User: How does this antibody Fv sit on its target, a DUF2769 domain-containing protein?

Target: MPKPVPDTEESMNVCRRFCGPCPSFKPNKLNEFDPHALFCARGKTQKPMSEVEDHGCNCFGCDLFSQYELEGGYFCFYGIEGKK

Starting design: VH: QVQLTESGPGLVAPSQSLSITCTVSGFSISDKFLHWVRQPPGKGLEWLVVILPDGRARYNSALKSRLSISKDNSKSQVFLKMNSLQTDDTAMYYCARLGSRNYWGQGTTLTVSS VL: DIELTQSPATLSVTPGDSVSLSCRASQSVSHYLHWYQQKSHESPRLLIKYASKLQSGIPSRFSGSGSGTDFTLSINSVETEDFGMYFCQQQITVESTFGGGTKLEIK

In silico complex, binder last:
């Protein structure tokens, strides 16, 4: 069962290691749109999806993914399953 | 109850195209990742493709030029098309949800034979 | 592309034997390596997630170990119901790869 990812500095430190080098993060300039980072805790990017290019996803290799039993991936694009 | 059910043509001639459908019940496909995996007779599993929530896809690089995937959220269906079939495309084709929740269909057999 | 090499291709054993099945990745997949069992005419069944996490309903005689590139599925005292195919799967990205499989058969 998926567990909520806490929006904490500890989570952000993991995110810097895994989302920072994510192939879809920098090319889409996702740091410039709310919520800027840590999308698996904060929600999907506010950048319009029509302007977002898919260059791949590092979510599955992130320690938060297995730790919080997340599902799906591409949290910057879609947020967490069931969350609007 | 979660159920994934594959349906397809069964037998297809070489050079033709495959079209197979996965019909899903028990969860909404609109925000899920759905996969196709095939298994030739007596052999291992080969991952083919994943469709993302918004309909984008990522393909097995060796097969990318021959594959396409789409879905219809309102019908709860995922569609796989493969062009230029050869006899070595003969396999069981499964649709699956591969993640924390792991669900597989029963598969549908495709035989490519003249 | 990440390749998974399983060995041996076939293991012939007597019920009661303990066995180890190997899966080697062409590059690190961290702990995102999963194990499946497949019996004749059935869909694959998930046994182990994240290298070592035993799934609900799977007998405790199954265990997994390893990280990075080298992984092992162990079966302590094989039972007759355990004969069949075993596959490893990596999913460190949304894309996935399966190993070629190991057939566990009765000697």
């Amino acid at each position: 069962m998926p567990k909520p990812v806490p929006d904490t500095e500890e989570s952000m430190n993991v995110c810097r290691r895994f989302c920072g080098p994510c192939p879809s993060f920098k090319p889409n300039k996702l740091n410039e749109f709310d919520p800027h980072a840590l999308f698996c805790a904060r929600g999907k990017t506010q950048k319009p999806m029509s302007e977002v290019e898919d260059h791949g996803c590092n979510c599955f290799g992130c320690d938060l993914f297995s730790q919080y039993e997340l599902e799906g991936g591409y949290f910057c694009f879609y947020g967490i399953e069931g969350k609007k | 109850q979660v159920q994934l059910t594959e349906s397809g043509p069964g037998l297809v001639a070489p050079s033709q195209s495959l079209s197979i459908t996965c019909t899903v019940s028990g969860f909404s496909i609109s925000d899920k990742f759905l996969h196709w995996v095939r298994q030739p007779p007596g052999k291992g599993l080969e991952w083919l493709v994943v469709i993302l929530p918004d309909g984008r896809a990522r393909y097995n690089s060796a097969l990318k030029s021959r594959l396409s995937i789409s879905k219809d959220n309102s019908k709860s269906q995922v569609f796989l098309k493969m062009n230029s079939l050869q006899t070595d495309d003969t396999a069981m084709y499964y649709c699956a949800r591969l993640g924390s929740r792991n669900y597989w269909g029963q598969g549908t057999t495709l035989t490519v034979s003249s | 592309d990440i390749e998974l090499t399983q060995s041996p291709a076939t293991l012939s054993v007597t019920p009661g034997d303990s066995v180890s099945l190997s899966c080697r990745a062409s590059q690190s997949v961290s702990h995102y390596l999963h194990w499946y069992q497949q019996k004749s005419h059935e869909s694959p069944r998930l046994l182990i997630k994240y290298a070592s996490k035993l799934q609900s309903g799977i007998p405790s005689r199954f265990s997994g170990s390893g990280s990075g590139t080298d992984f092992t599925l162990s079966i302590n005292s094989v039972e007759t119901e355990d004969f069949g195919m075993y596959f490893c799967q990596q999913q460190i990205t949304v894309e996935s790869t399966f190993g070629g499989g190991t057939k566990l058969e009765i000697k």

Reply: All structures and outcomes here are computed predictions, untested by experiment. Numbering runs sequentially along each chain.

Heavy-chain Phe33, Leu52, Pro53 and Asp54 gather around target Tyr78, with the first two also covering target Tyr74. Light-chain Tyr32, Gln91 and Val94 lie against target Phe60. Basic antibody residues form salt bridges with target Asp54, Glu69 and Glu71.

User: Does the heavy-chain Leu52Val/Ser100Tyr variant hold onto the target as well as before?

Reply: No, it is predicted to hold far less well. Valine shortens the side chain meeting target Tyr74 and Tyr78, while tyrosine may crowd the spot where serine hydrogen-bonds to the target Leu70 backbone. No reliable complex emerges to confirm either explanation.

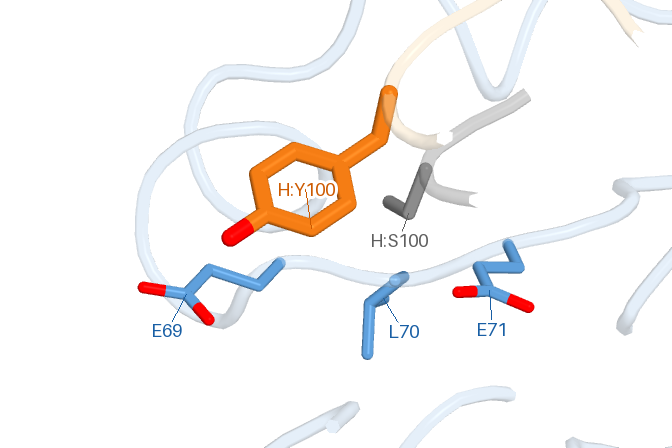
Heavy-chain Ser100Tyr, with the old side chain gray, the new one orange and target Glu69, Leu70 and Glu71 blue. In every panel, a dashed line is a polar contact in that particular model; the description keeps to bonds found in a majority of the models.

User: Heavy-chain Asp54Glu/Arg58Ile with light-chain Ile92Leu: keep or toss?

Reply: Toss; predicted binding worsens sharply. Isoleucine cannot replace arginine's salt bridge to target Asp54, and the longer glutamate may misplace the hydrogen bond to target Tyr78. Light-chain Ile92 meets target Gly61, but the variant's placement is too uncertain to show what leucine does.

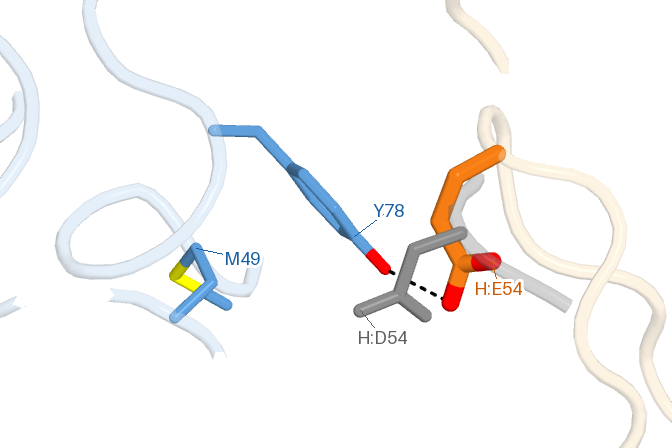
Heavy-chain Asp54Glu with target Met49 and Tyr78.

User: Sort heavy-chain Asp54Gly/Arg56Ala: stronger binder, weaker binder or no change?

Reply: A much weaker predicted binder. The swaps remove side chains that hydrogen-bond to target Tyr78 and the backbone of target Met49 and Val52. Losing those anchors may explain why no dependable binding mode appears.

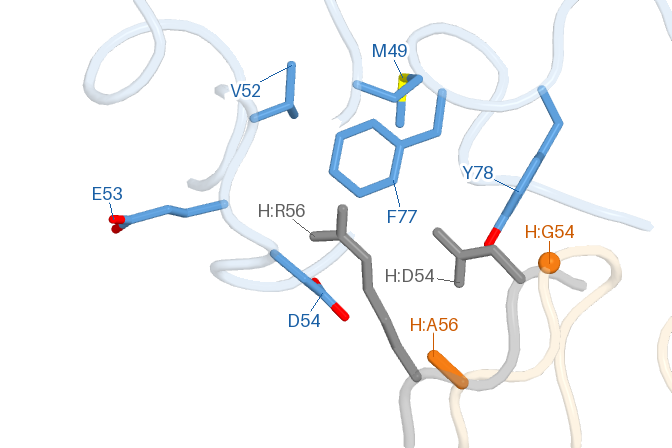
Heavy-chain Asp54Gly/Arg56Ala with target Met49, Val52 and Tyr78.

User: Rate heavy-chain Pro53Ile/Asp54Tyr/Arg101Asp: helps, hurts or neutral?

Reply: It hurts predicted binding badly. Two partners of target Tyr78 become bulkier, and an acid replaces the arginine grazing target Glu71. Crowding and repulsion are plausible, though the new contacts cannot be placed.

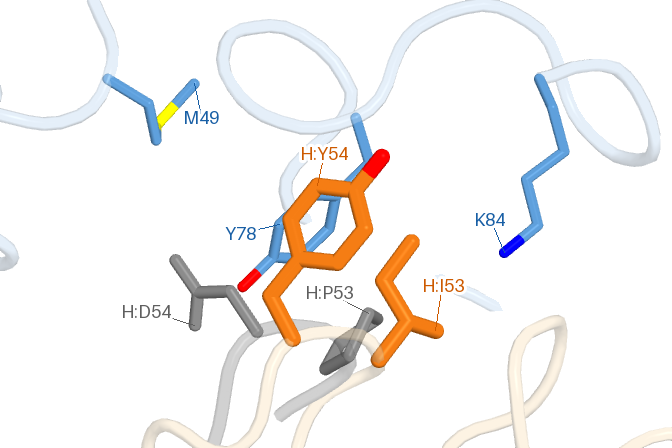
Heavy-chain Pro53Ile/Asp54Tyr with target Met49, Tyr78 and Lys84.

User: True or false: heavy-chain Arg58Lys with light-chain Ser30Arg/Tyr32Ala boosts affinity.

Reply: True, predicted affinity rises, making this the current lead. Where serine has no lasting contact, light-chain Arg30 lies against target Phe18, hydrogen-bonds to the target Gly61 backbone and pairs with target Asp63. Heavy-chain Lys58 preserves the bridge to target Asp54. Light-chain Ala32 gives up tyrosine's hydrogen bonds to target Cys62 and Ser66 and most of its packing. Arginine's reach may outweigh that loss, but no swap is isolated.

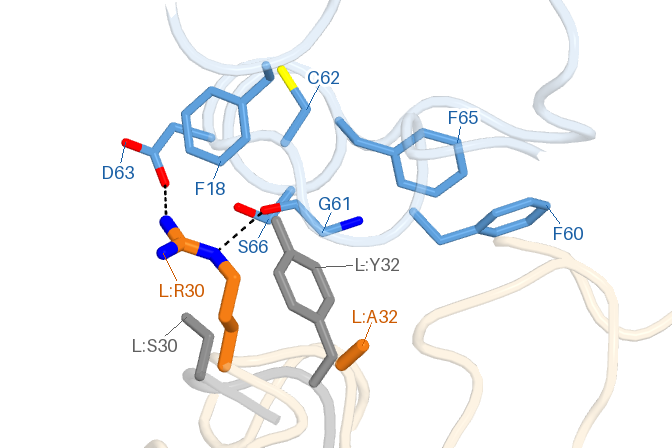
Light-chain Ser30Arg/Tyr32Ala with target Phe18, Phe60, Gly61, Asp63 and Ser66.

User: Is binding gained or reduced with heavy-chain Pro53Asn/Asp54Val?

Reply: Reduced, in the prediction. Asparagine loses most of proline's contact with target Tyr78, while valine touches the ring but cannot supply aspartate's hydrogen bond. Heavy-chain Phe33 also loses its packing against target Tyr74 and Tyr78, suggesting the whole patch loosens.

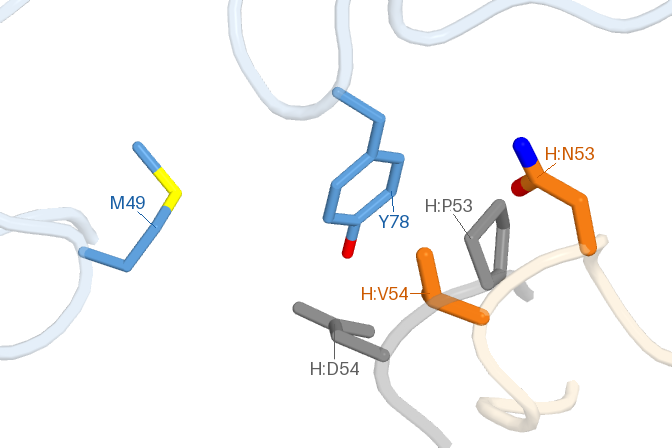
Heavy-chain Pro53Asn/Asp54Val with target Met49 and Tyr78.

User: Does heavy-chain Phe33Glu hold on as well as the current lead?

Reply: No, its modelled hold is far weaker. Glutamate keeps contact with target Gly72 but loses target Tyr74 and Tyr78. This lone swap suggests that a charged group is a poor substitute for a nonpolar ring against those tyrosines.

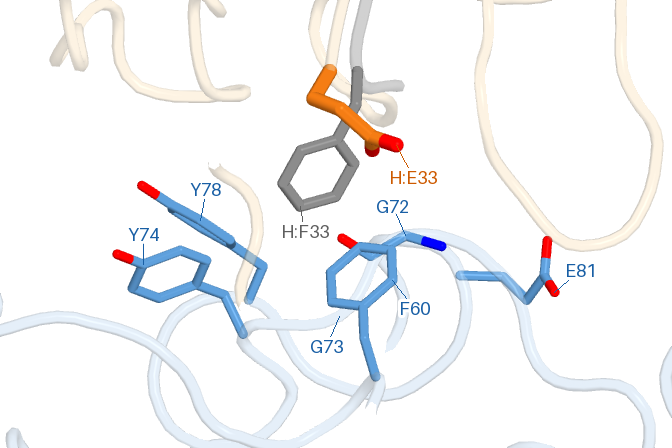
Heavy-chain Phe33Glu with target Gly72, Tyr74 and Tyr78.

User: Heavy-chain Leu52Phe/Arg97Tyr: keep or toss?

Reply: Keep; predicted binding improves, and both swaps join the current lead. Phenylalanine meets target Tyr74 and Tyr78 as leucine does, perhaps with a broader face. Tyrosine replaces arginine's salt bridges to target Glu71 and Glu81 with hydrogen bonds and packing. Either swap, or both, could be responsible.

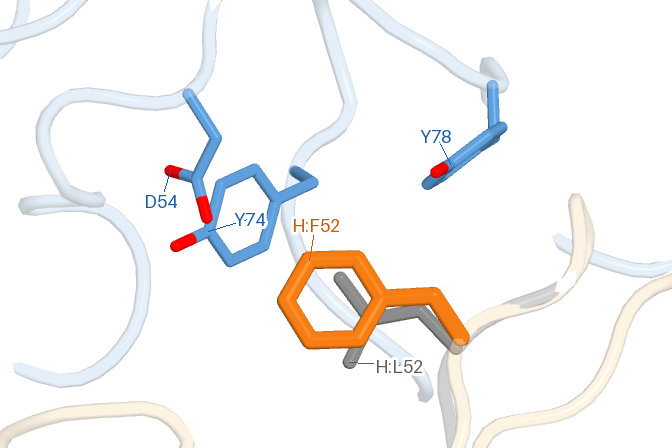
Heavy-chain Leu52Phe with target Asp54, Tyr74 and Tyr78.

User: Is heavy-chain Asp54Gln with light-chain His31Tyr stronger, weaker or unchanged?

Reply: Predicted binding is much weaker. Glutamine stays against target Tyr78 without aspartate's hydrogen bond. Tyrosine loses histidine's hydrogen bond to target Ser66 and finds no stable partner. Both losses may matter.

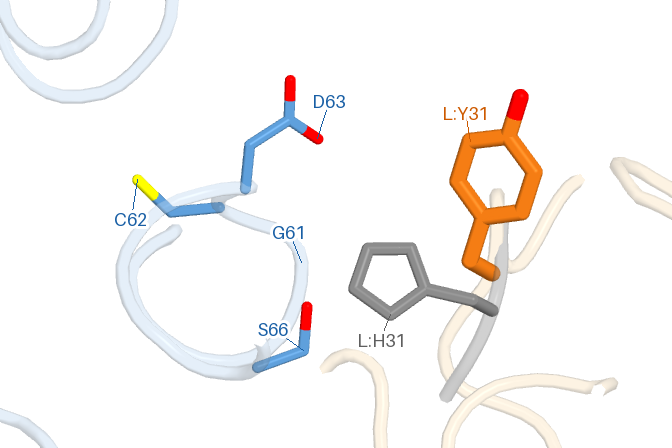
Light-chain His31Tyr with target Asp63 and Ser66.

User: Does heavy-chain Asp54Gly with light-chain Thr93Asn help, hurt or do neither?

Reply: It greatly hurts computed binding. Where threonine only brushes target Phe60, asparagine gains packing and a backbone hydrogen bond at target Cys57. That apparently cannot offset glycine losing the hydrogen bond and most contact with target Tyr78.

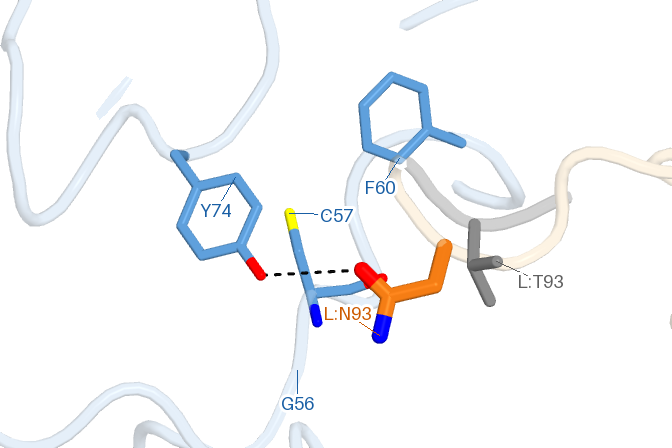
Light-chain Thr93Asn with target Cys57 and Phe60.

User: True or false: heavy-chain Phe52Gly/Pro53Ile with light-chain Ile92Val raises affinity.

Reply: False; expected affinity falls steeply. Removing the ring against target Tyr74 and Tyr78, along with the neighboring proline, probably costs packing and loop rigidity. Light-chain Ile92 only skims the target in the current lead. The variant has no trustworthy pose to inspect.

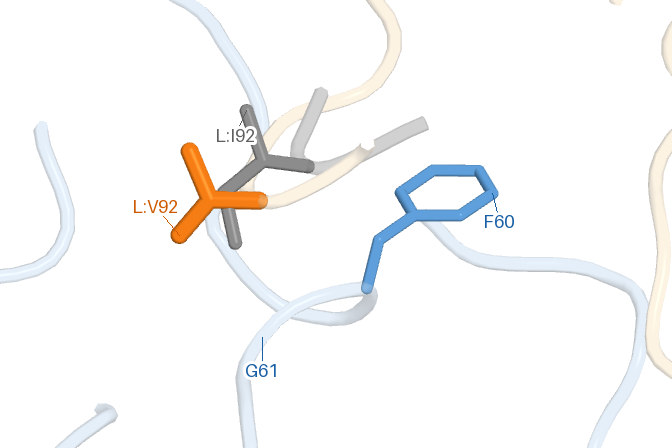
Light-chain Ile92Val with target Phe60 and Gly61.

User: Is binding gained or reduced with light-chain Gln91Phe?

Reply: Gained, by prediction, so this becomes the current lead. Glutamine hardly reaches target Phe60 in the preceding lead, whereas phenylalanine rests against it, plausibly burying more nonpolar surface. Heavy-chain Ser100 also gains hydrogen bonds to the target Met1 backbone and Glu69 side chain, so some benefit may be indirect.

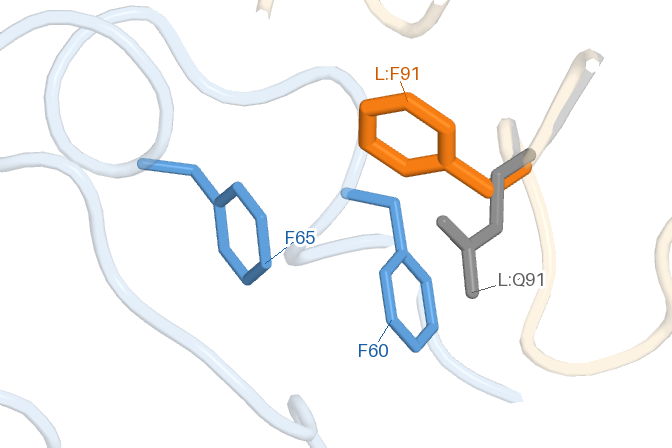
Light-chain Gln91Phe with target Phe60 and Phe65.

User: Does light-chain Tyr50Leu still hold on as well?

Reply: Yes, about as well in the prediction, and the current lead keeps tyrosine. Leucine retains the packing against target Phe65, Ser66 and Glu69 but lacks the hydrogen bond to the target Leu70 backbone, which therefore seems dispensable.

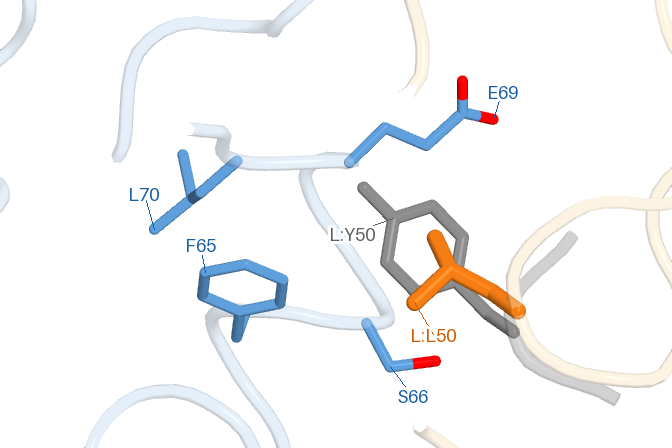
Light-chain Tyr50Leu with target Phe65, Ser66, Glu69 and Leu70.

User: Heavy-chain Phe33Met/Tyr97Val/Ser100Gln: keep or toss?

Reply: Toss; modelled binding is far worse. Methionine loses the ring's contacts with target Gly73 and Tyr78, and valine loses tyrosine's hold on target Glu71. Glutamine trades serine's hydrogen bonds to target Met1 and the Glu69 side chain for backbone bonds at target Glu69 and Leu70. Lost aromatic packing is a plausible cause, though not isolated.

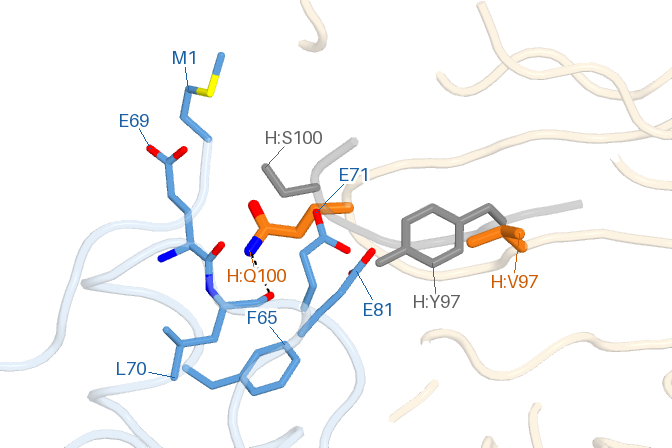
Heavy-chain Tyr97Val/Ser100Gln with target Met1, Glu69, Leu70 and Glu71.

User: Sort heavy-chain Gly99Leu with light-chain Arg30Lys/Tyr50Phe: stronger, weaker or no change?

Reply: Weaker, as predicted by the model. Leucine adds packing against target Phe65, Glu71 and Gly72, but neighboring heavy-chain Ser100 loses contacts. Lysine keeps only arginine's packing at target Gly61, dropping the bridge to target Asp63. Phenylalanine loses the bond to target Leu70, but light-chain Tyr50Leu tolerates that, making the other swaps likelier causes.

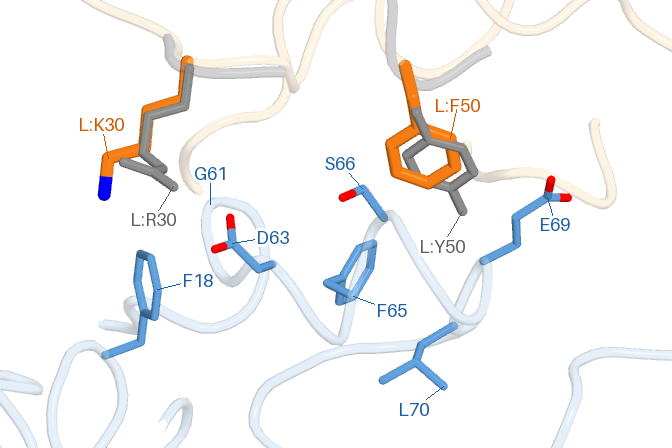
Light-chain Arg30Lys/Tyr50Phe with target Phe18, Gly61, Asp63 and Leu70.

User: Rate heavy-chain Asp54Ser/Ser100Lys/Arg101Trp: helps, hurts or neutral?

Reply: It hurts predicted binding severely. Tryptophan cannot form the salt bridges that arginine now makes with target Glu71 and Glu81. Lysine may be too long for serine's place beside target Glu69, and the bond to target Tyr78 is at risk. Without a credible pose, these remain inferences.

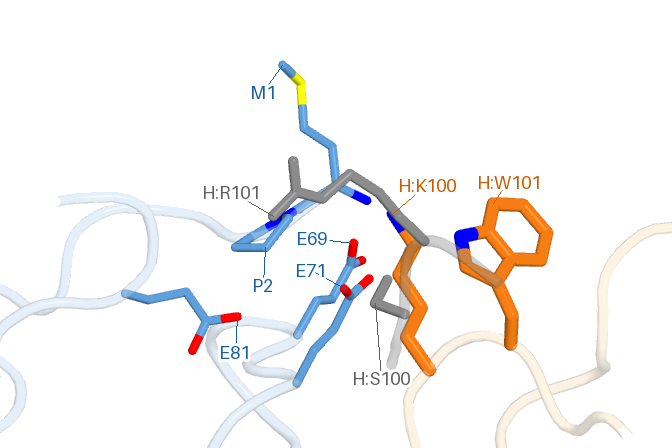
Heavy-chain Ser100Lys/Arg101Trp with target Met1, Pro2, Glu69, Glu71 and Glu81.

User: Which design is best overall?

Reply: The one carrying heavy-chain Leu52Phe/Arg58Lys/Arg97Tyr and light-chain Ser30Arg/Tyr32Ala/Gln91Phe. It is predicted to bind far better than the start, with a confidently modelled interface.

Final design: VH: QVQLTESGPGLVAPSQSLSITCTVSGFSISDKFLHWVRQPPGKGLEWLVVIFPDGRAKYNSALKSRLSISKDNSKSQVFLKMNSLQTDDTAMYYCAYLGSRNYWGQGTTLTVSS VL: DIELTQSPATLSVTPGDSVSLSCRASQSVRHALHWYQQKSHESPRLLIKYASKLQSGIPSRFSGSGSGTDFTLSINSVETEDFGMYFCQQFITVESTFGGGTKLEIK

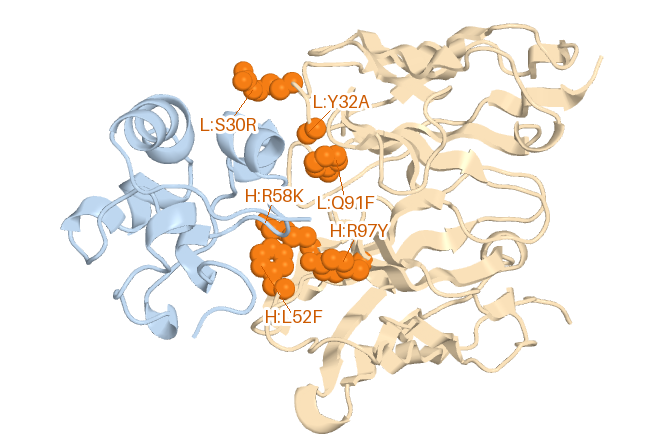
The final complex, with the target pale blue, the binder pale orange and side chains that differ from the start as orange spheres.

User: What does this target want from a binder?

Reply: The predictions favor aromatic rings against its own: heavy-chain Phe33 and Phe52 at target Tyr74 and Tyr78, and light-chain Phe91 at target Phe60. Single swaps support the first and last of these. They also favor keeping heavy-chain Pro53 and Asp54 beside target Tyr78. Every variant changing either fares worse, though always alongside other swaps.

Around that core, the favored design meets target acids with basic or hydrogen-bonding groups: light-chain Arg30 at target Asp63, heavy-chain Lys58 at target Asp54, and heavy-chain Tyr97, Ser100 and Arg101 along target Glu69, Glu71 and Glu81. Light-chain position 50 accepts tyrosine or leucine.

The predictions argue against an acid at heavy-chain position 33 and, less directly, against shrinking heavy-chain residue 52, enlarging heavy-chain Ser100 or removing the charge of heavy-chain Arg101.